The target is a bacterial VCBS repeat-containing protein.

Target sequence: MPYAKRYLQTKKMKKSITIFTILICLTGFRQSELILPNTGETLEDLIPDNWKLLDATSGDLNQDGISDLVFAIQKTDRKNIKLNDGVGADTIDLNPRILAIYFGTKTEGFNKQLVSEDFIILRDSPSMDEPFEGFSINKNGILDINFRFWYSAGSWSMSNHKYRFRFQNNEFALIGYDSNEAHRATGEITDYSINFLTKKMKISKGNFSNDEAESVEWKEFHLEKLLTIKSIKKPFELAFNGIYL

Starting minibinder sequence: MNISIFPDAVFARVGNLYFRFSNEKAKGAVLVTSSSDVPFRRIPARDVVEKYGGSLSEEEKEIIYRAALYARENFSGFPEEVKESIEALLSLR

A model of the two together, with the target as the first chain:
């Protein structure tokens, strides 16, 4: 399912009032557009003023025996909260979201490893529930990033999505993706399971009313280089073998 | 909106749990799954009450109750097993 943000929705810079761009460019970009700090001792140290925490988890992502940190934050600029006079929620919070990953160190707290301004999608439709469902890190350092789509109007489809990343070659490589999609009215279900290491995709179709899948299809695909958080950039936009990653 | 109503089905979402009641050929289904499960995993209605009931909020229980009540009052011809599933879910309230 395409995410509404893909419709060329322009992020409103908090500097839309900054017709004084010359002065604010020097000071504002240093303060308000500041990239997350390079280091910090605690999660609280890493979150800038005027940003709120959406989710955080810890685990050993790079397998060095030291706990690492993954978190998502959203800006709290009131200028980016839009009113809705139609169906759905009364407001839409269009503030940008950031995914950040920091590695722990032996003698210091945390060092910045990755920042993405695009991977944690917005709730940018008034009929849309919060799509970001959080992180988990397993014992082998696999990072799961979870999304759920549910609309109160305009769509009878619903879906759940799990991206699985492993840190390797100094990147967070996509090693797996799982999704399910269902139609509330008909009960029809479609499941995808992709292993990017074995390069196999399973497609299962069925219905809520039946215990067994009505069809199962296996596809093999070619991939020269694993996708990464950075190369995906925004989830659900990359065409891949009949779906969007 | 956590409840969707159709001419021959009602669908409810409560957290990671999905419920669908369908009047197709006097059959109904209760489906429960987790957002992290692929494929969806089915859970009998009694397990919803016995295994999940303690962790459901009063608001969550009300949503399940309303969907089951809608199905009982607006659809007919359910097999006895499905009627028992509906009554089990109504007991959450």
């Amino acid at each position: 399912m395409p995410y509404a943000k893909r419709y060329l929705q322009t992020k409103k810079m908090k500097k839309s009032i900054t017709i004084f761009t010359i002065l604010i460019c020097l000071t504002g970009f240093r303060q308000s557009e500041l990239i997350l700090p390079n280091t910090g001792e605690t999660l609280e140290d890493l979150i800038p003023d005027n940003w709120k925490l959406l989710d955080a988890t810890s685990g050993d992502l790079n397998q060095d025996g030291i706990s690492d940190l993954v978190f998502a934050i959203q800006k709290t600029d009131r200028k980016n909260i839009k009113l809705n006079d139609g169906v759905g929620a009364d407001t839409i919070d269009l503030n940008p979201r950031i995914l950040a990953i920091y590695f722990g160190t032996k003698t210091e707290g945390f060092n910045k490893q990755l920042v993405s301004e695009d991977f944690i999608i917005l709730r940018d439709s008034p009929s849309m529930d919060e799509p970001f469902e959080g992180f988990s890190i397993n014992k082998n350092g696999i990072l799961d990033i979870n999304f759920r789509f549910w609309y109160s109007a305009g769509s009878w489809s619903m879906s759940n999505h799990k991206y699985r990343f492993r840190f390797q070659n100094n990147e967070f490589a996509l090693i797996g993706y799982d999704s399910n999609e269902a139609h509330r009215a008909t009960g029809e279900i479609t499941d995808y399971s992709i292993n990017f290491l074995t390069k196999k995709m399973k497609i299962s179709k069925g219905n809520f009313s039946n215990d067994e899948a009505e069809s199962v299809e296996w596809k093999e695909f070619h991939l020269e280089k694993l996708l990464t958080i950075k190369s995906i950039k925004k989830p659900f936009e990359l065409a891949f073998n009949g779906i969007y990653l | 909106m956590n409840i969707s109503i159709f001419p021959d089905a009602v669908f409810a979402r409560v957290g990671n749990l999905y419920f669908r009641f369908s009047n197709e050929k006097a059959k109904g289904a209760v489906l429960v799954t987790s957002s992290s499960d692929v494929p969806f995993r089915r859970i009998p209605a009694r397990d919803v009450v016995e295994k999940y009931g303690g962790s459901l909020s009063e608001e969550e229980k009300e949503i399940i109750y309303r969907a089951a009540l809608y199905a009982r009052e607006n659809f007919s011809g359910f097999p006895e097993e499905v009627k028992e599933s509906i009554e089990a879910l109504l007991s959450l309230r």

All structures and outcomes described here are computational predictions, and none has been tested by experiment.

The first mutant carries R20W, in the binder's third strand. Arg20 hydrogen-bonds to the backbone of target Arg184 and Ala185 and lies against Thr186, Gly187 and Phe208. The substitution improves predicted affinity, and this mutant becomes the incumbent, the best design so far and the basis for further substitutions. Trp20 keeps the bond to Arg184 and the packing, and also reaches Ser209. Its broad, rigid ring probably covers these two target loops better than a flexible arginine does.

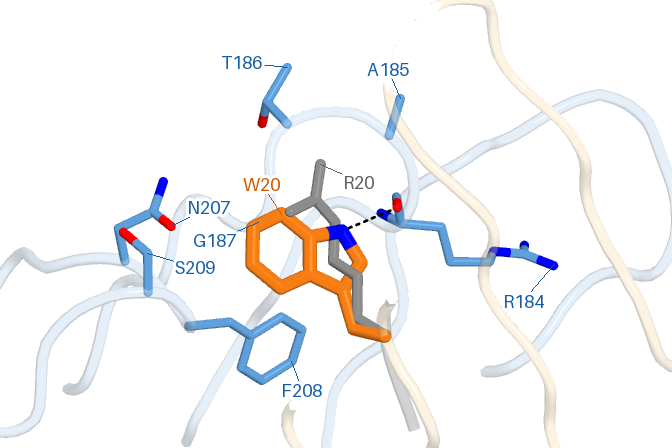
R20W is shown with the old side chain in gray, the new one in orange and target residues, including Arg184, Thr186, Phe208 and Ser209, in blue. In every panel, a dashed line is a polar contact in that particular model; the text goes by what most predictions agree on, which may be fewer bonds.

R13D alters the second strand, where Arg13 forms a salt bridge with target Asp129 and rests on Trp150, close to the like charge of Arg148. When it is modeled, the complex is destabilized, and the incumbent stays. Asp13 pairs with Arg148 but loses both Asp129 and Trp150. The new salt bridge may not repay the lost packing and the placement of an acid near Asp129.

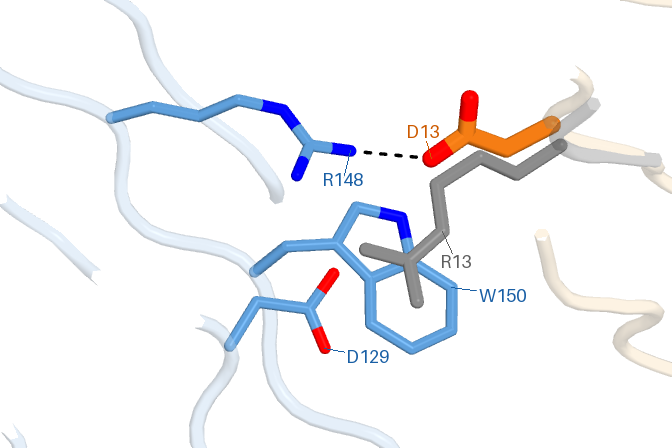
R13D is shown with target Asp129, Arg148 and Trp150.

The next mutant combines P39N and E60D. Pro39, in a binder loop, only grazes target Asn180 and Asp191, while Glu60, in the second helix, makes no lasting contact. Introducing the pair increases predicted affinity, and both pass into the incumbent. Asn39 brushes Ser179, Asn180 and Asp191, and Asp60 makes no stable contact either. These contacts do not explain the gain, which cannot be assigned to either substitution alone.

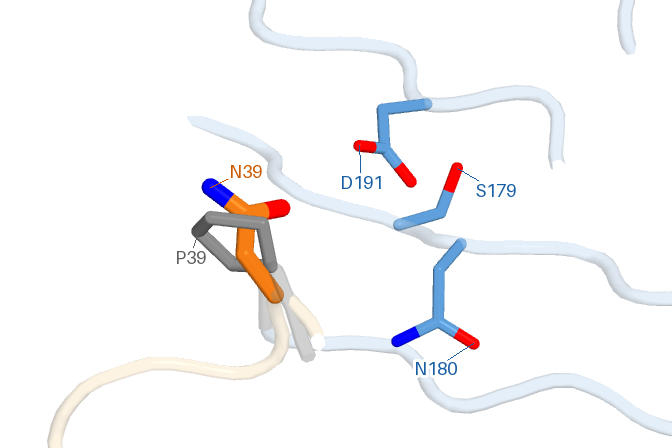
P39N is shown with target Ser179, Asn180 and Asp191.

R42F replaces a loop arginine that hydrogen-bonds to the backbone of target Ser209 and forms a salt bridge with Asp211. Predicted affinity is essentially unaltered, so Arg42 is retained. Phe42 lies against Phe208, Asn210 and Asp211, suggesting that aromatic packing can stand in for the polar bonds.

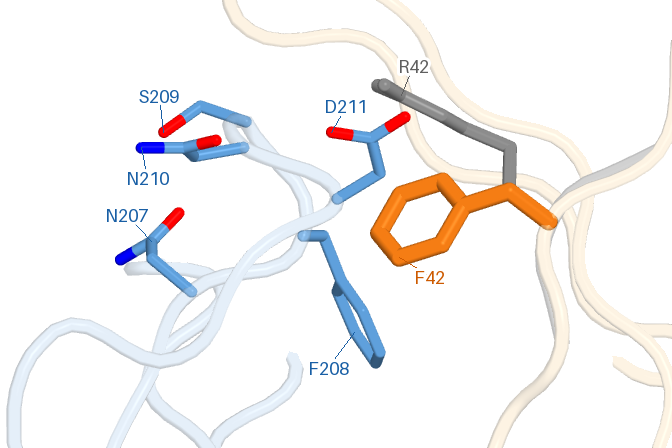
R42F is shown with target Phe208, Ser209, Asn210 and Asp211.

N16Y and W20Q are made together. The binder's loop residue Asn16 scarcely reaches target Arg148, whereas Trp20 bonds to the Ala185 backbone and covers Thr186, Gly187, Phe208 and Ser209. The modeled complex is severely destabilized, and the pair is discarded. No reliable binding arrangement emerges, so new contacts cannot be described. Loss of the tryptophan ring is a plausible cause, although Tyr16 may also contribute.

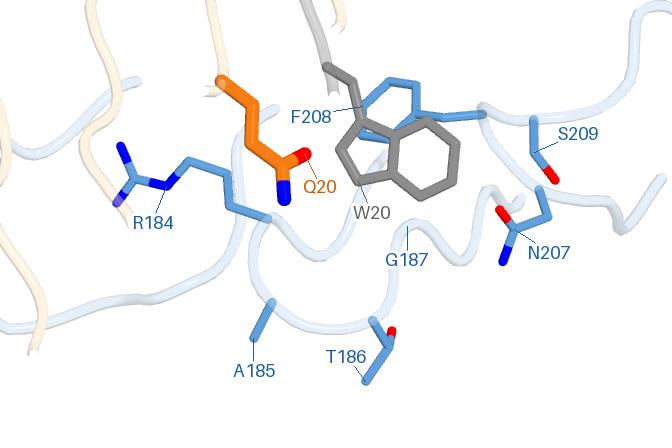
W20Q is shown with target Ala185, Thr186, Gly187, Phe208 and Ser209.

Another double mutant joins R13E and V38N. Binder Arg13 pairs with target Asp129 and touches Arg148 and Trp150. Val38, in a loop, lies across Asn160, Lys162, Asp178 and Ser179, with its backbone bonded to Asn180. The substitutions decrease predicted affinity and are not kept. Glu13 pairs with Arg148 and still touches Trp150, while Asn38 keeps the backbone bond but packs only against Asn160. Either the acid near Asp129 or the reduced packing could be responsible.

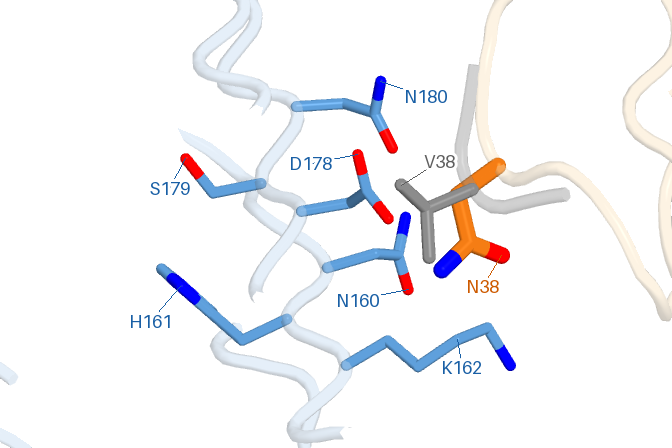
V38N is shown with target Asn160, Lys162, Asp178, Ser179 and Asn180.

T33R changes a loop threonine that makes only glancing contact with target Asn160 and Asn180. Predicted affinity improves, and Arg33 joins the incumbent. It forms a salt bridge with Glu133 and both hydrogen-bonds to and packs against Asn160, despite the nearby positive charge of Arg148. The longer side chain appears to reach partners that threonine cannot. Elsewhere, binder Ser35 now touches Glu133, the Ser36 backbone bonds to Lys162, and binder Lys25 pairs with Glu188.

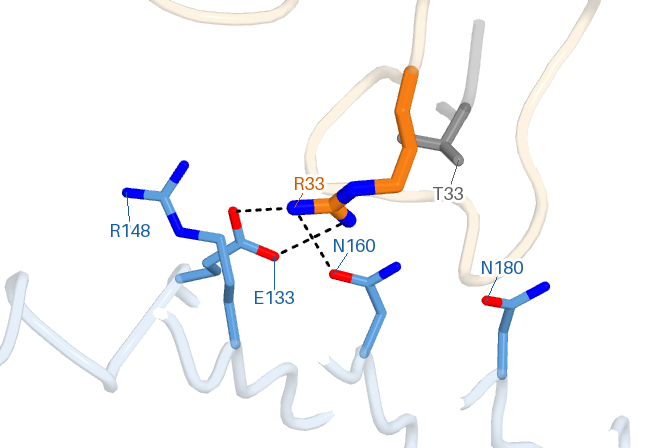
T33R is shown with target Glu133, Arg148, Asn160 and Asn180.

R13K exchanges one base for another at the position that contacts target Asp129 and Trp150. The modeled complex is about as stable as before, and the incumbent stands. Lys13 reproduces both contacts, as might be expected of a long, positive side chain. The salt bridge from binder Lys25 to Glu188 disappears without evident cost.

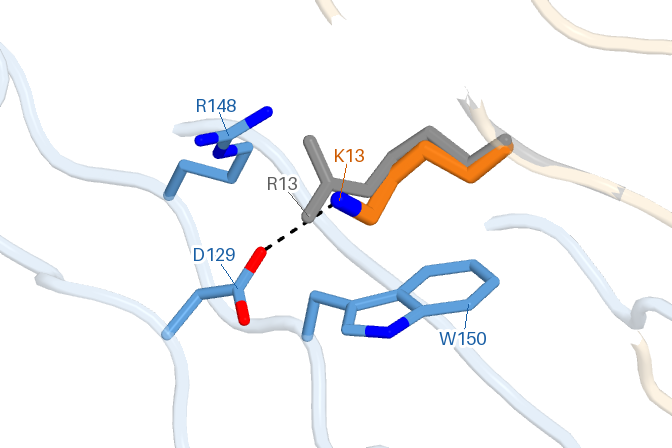
R13K is shown with target Asp129, Arg148 and Trp150.

R42K makes the same exchange where Arg42 bonds to and rests on target Ser209 and pairs with Asp211. It leaves predicted affinity about the same and is not adopted. Lys42 retains only the bond to the Ser209 backbone, further evidence that the salt bridge to Asp211 is dispensable.

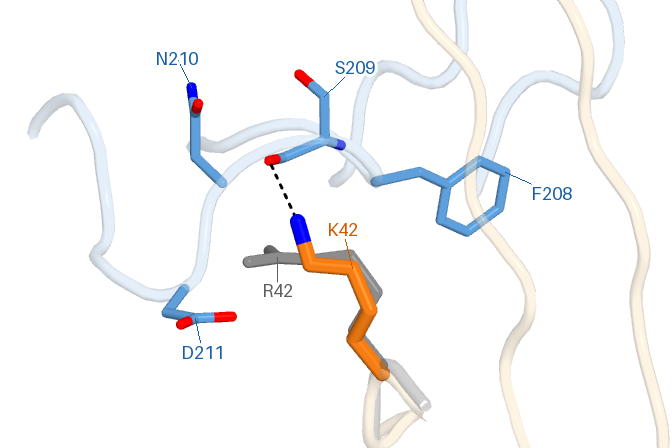
R42K is shown with target Ser209 and Asp211.

R42E reverses the charge of this arginine, which faces target Ser209 and Asp211. Predicted affinity is severely compromised, and the incumbent is kept. Glu42 loses the Ser209 contacts and places its negative charge near Asp211, while binder Ser35 and Val38 also lose contacts. Since phenylalanine and lysine are tolerated without the salt bridge, repulsion is the likelier explanation.

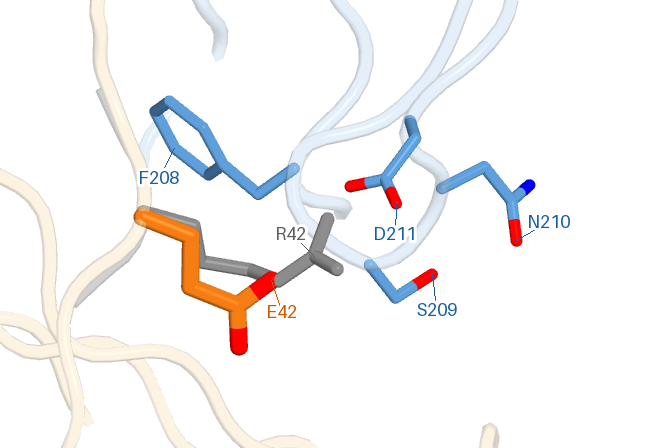
R42E is shown with target Ser209 and Asp211.

K27D is then paired with V38L. Lys27, in the binder's fourth strand, rests on target Ser209. Val38 now bonds through its backbone to Asn160 and packs against two strand segments, Asn160 to Lys162 and Asp178 to Asn180. In the model the complex is strongly destabilized, and neither substitution is kept. Asp27 hydrogen-bonds to Ser209, while Leu38 loses the backbone bond and touches only Asn160, Asp178 and Ser179. Leucine may fit poorly, or Asp27 may be unwelcome beside the loop bearing Asp211; the two effects cannot be separated.

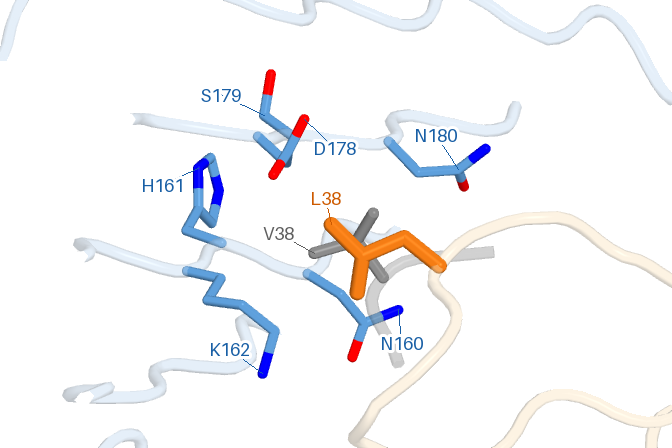
V38L is shown with target Asn160, His161, Lys162, Asp178, Ser179 and Asn180.

K27R alters only the binder lysine that lies on target Ser209. Predicted affinity is effectively unchanged, so Lys27 remains. Arg27 makes the same contact and finds no further partner, which suggests that either long basic side chain serves.

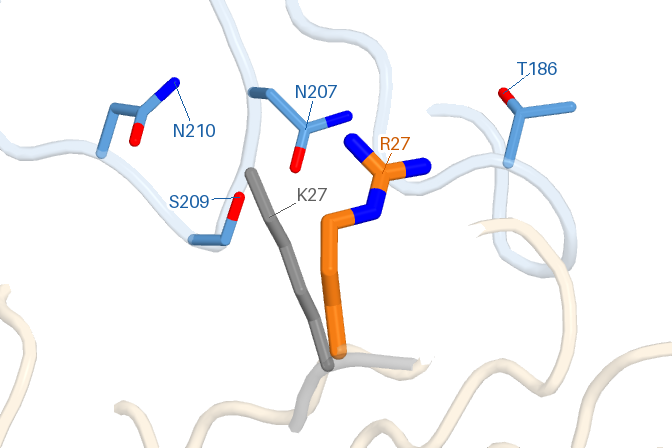
K27R is shown with target Thr186, Asn207, Ser209 and Asn210.

R42Y returns to the arginine that engages target Ser209 and Asp211. Predicted affinity is unaltered, or nearly so, and the incumbent holds. Tyr42 hydrogen-bonds to the Phe208 backbone and packs against Phe208 and Asp211. As with phenylalanine, the ring seems to compensate for the lost salt bridge.

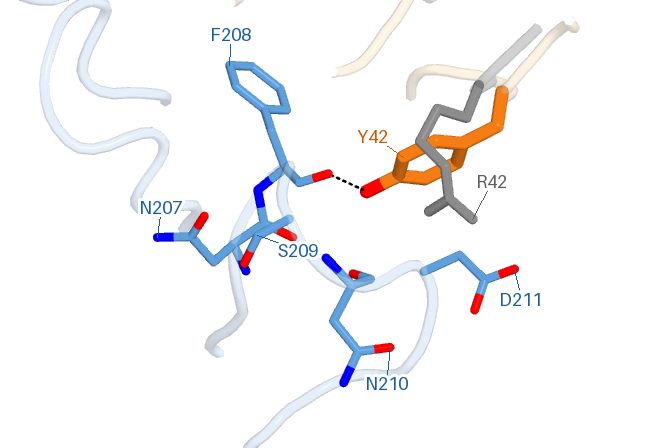
R42Y is shown with target Phe208, Ser209 and Asp211.

F6Y adds a hydroxyl to a first-strand ring that lies against target Trp156, Arg184 and Ala185. The modeled complex is largely unaffected, and Phe6 is kept. Tyr6 preserves the packing and bonds to the Ser155 backbone, but binder Ser4 loses its hydrogen bond to Arg184. The gain and the loss may cancel.

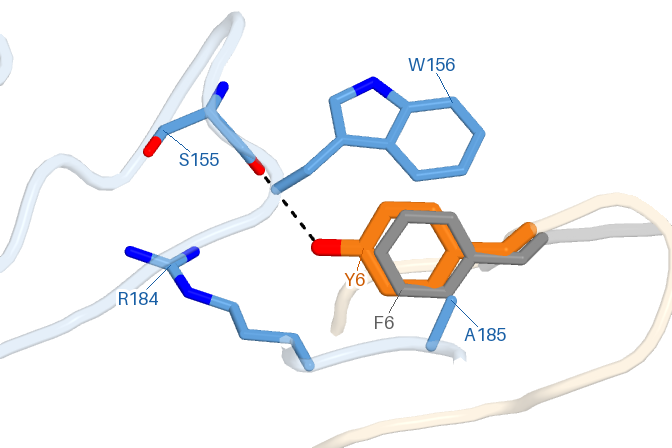
F6Y is shown with target Ser155, Trp156, Arg184 and Ala185.

R13F removes the charge from the binder residue that pairs with target Asp129 and rests on Trp150. Introducing it leaves predicted affinity much as it was, and it is not carried forward. Phe13 packs against Arg148 and Trp150, and binder Tyr18 gains a hydrogen bond to Arg148. A positive charge thus seems unnecessary here, perhaps because added packing and relief from repulsion by Arg148 offset the lost salt bridge.

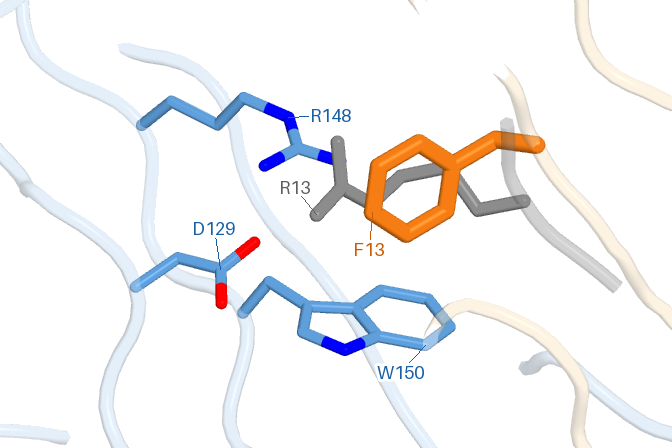
R13F is shown with target Asp129, Arg148 and Trp150.

F6Y is next combined with V38T. Binder Phe6 contacts target Trp156, Arg184 and Ala185, and Val38 spans the strands bearing Asn160 and Asp178. Predicted affinity is again about the same, and the incumbent is retained. Tyr6 keeps its packing, this time without the Ser155 bond. Thr38 preserves the backbone bond to Asn160 and all of valine's packing except that with Asn180. Threonine shares valine's compact, beta-branched shape, which may matter more here than hydrophobicity.

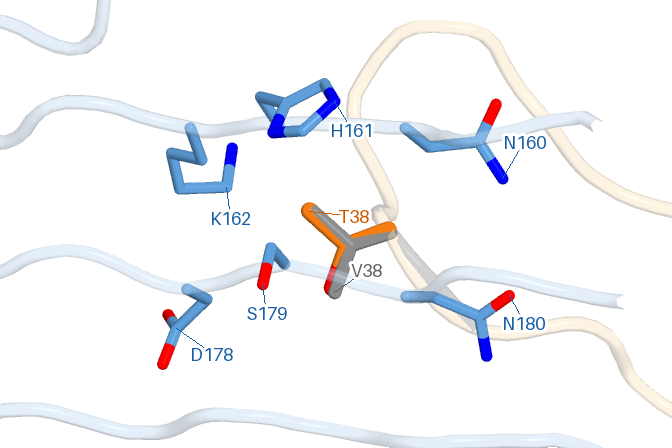
V38T is shown with target Asn160, His161, Lys162, Asp178 and Ser179.

M1P changes the binder's amino terminus, where the Met1 backbone hydrogen-bonds to target Ser152. When it is modeled, the complex is essentially unaffected, and Met1 stays. Pro1 rests against Ser152 instead of bonding to it, so this terminal bond probably contributes little.

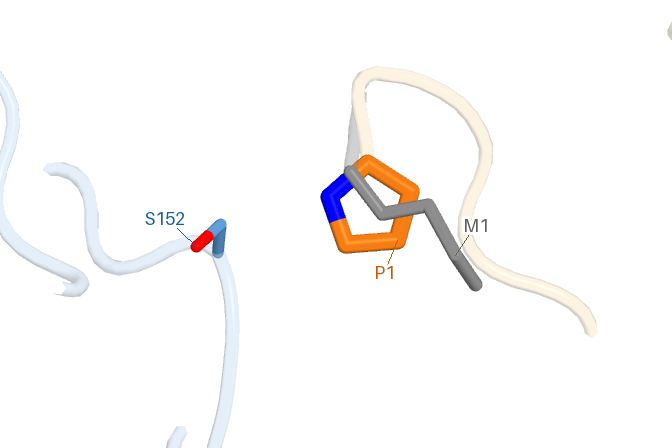
M1P is shown with target Ser152.

F11W is made together with N39S. Phe11, in the binder's second strand, sits among target Trp150, Met158, Arg184 and Phe208, and Asn39 now hydrogen-bonds to Asn180. The pair sharply decreases predicted affinity and is discarded. Trp11 touches the same residues and adds a bond to the Arg184 backbone, whereas Ser39 only skims Asn180 and Asp191. Binder Arg42 also loses its bond to Ser209. Crowding by the larger ring or loss of the Asn180 bond might contribute, but the contacts do not clearly account for so large a decline.

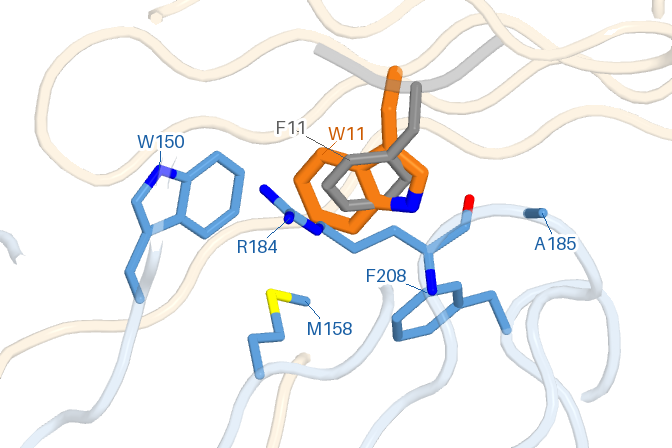
F11W is shown with target Trp150, Met158, Arg184 and Phe208.

The best design overall carries R20W, T33R, P39N and E60D. It is predicted to bind far better than the starting design, with a confidently modeled interface.

Final sequence: MNISIFPDAVFARVGNLYFWFSNEKAKGAVLVRSSSDVNFRRIPARDVVEKYGGSLSEEDKEIIYRAALYARENFSGFPEEVKESIEALLSLR

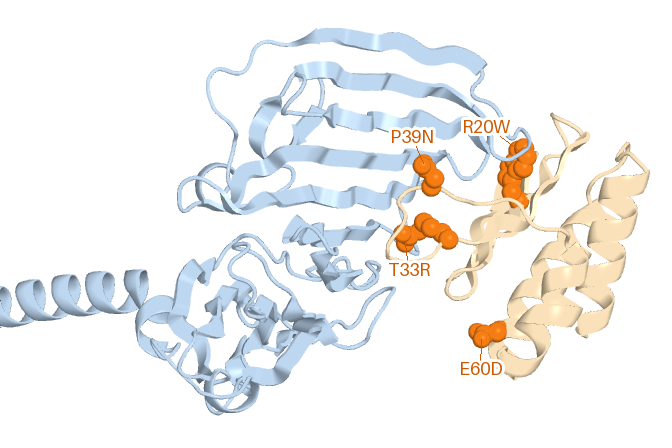
The final complex is shown with the target in pale blue, the binder in pale orange and the side chains that differ from the start as orange spheres.

The predictions favor a binder that covers the target's Trp150, Met158 and Phe208 with nonpolar side chains. Binder Phe11 touches all three, supported by Tyr18, Ala29, Leu31 and Phe40, while phenylalanine or tyrosine at position 6 covers Trp156. The clearest preferences are for tryptophan at binder position 20, over target Thr186, Gly187 and Phe208, and arginine at 33, reaching Glu133 and Asn160. Position 38 appears to suit a small beta-branched residue, and Asn39 offers a hydrogen bond to Asn180, although the benefit of P39N is never separated from that of E60D. Positions 13 and 42 accept basic or aromatic side chains, and 27 accepts lysine or arginine.

The predictions disfavor acids at binder position 42, beside target Asp211, and at 13, near Asp129, even when a salt bridge to Arg148 results. N16Y with W20Q, R13E with V38N, K27D with V38L, and F11W with N39S are also disfavored, though only as pairs.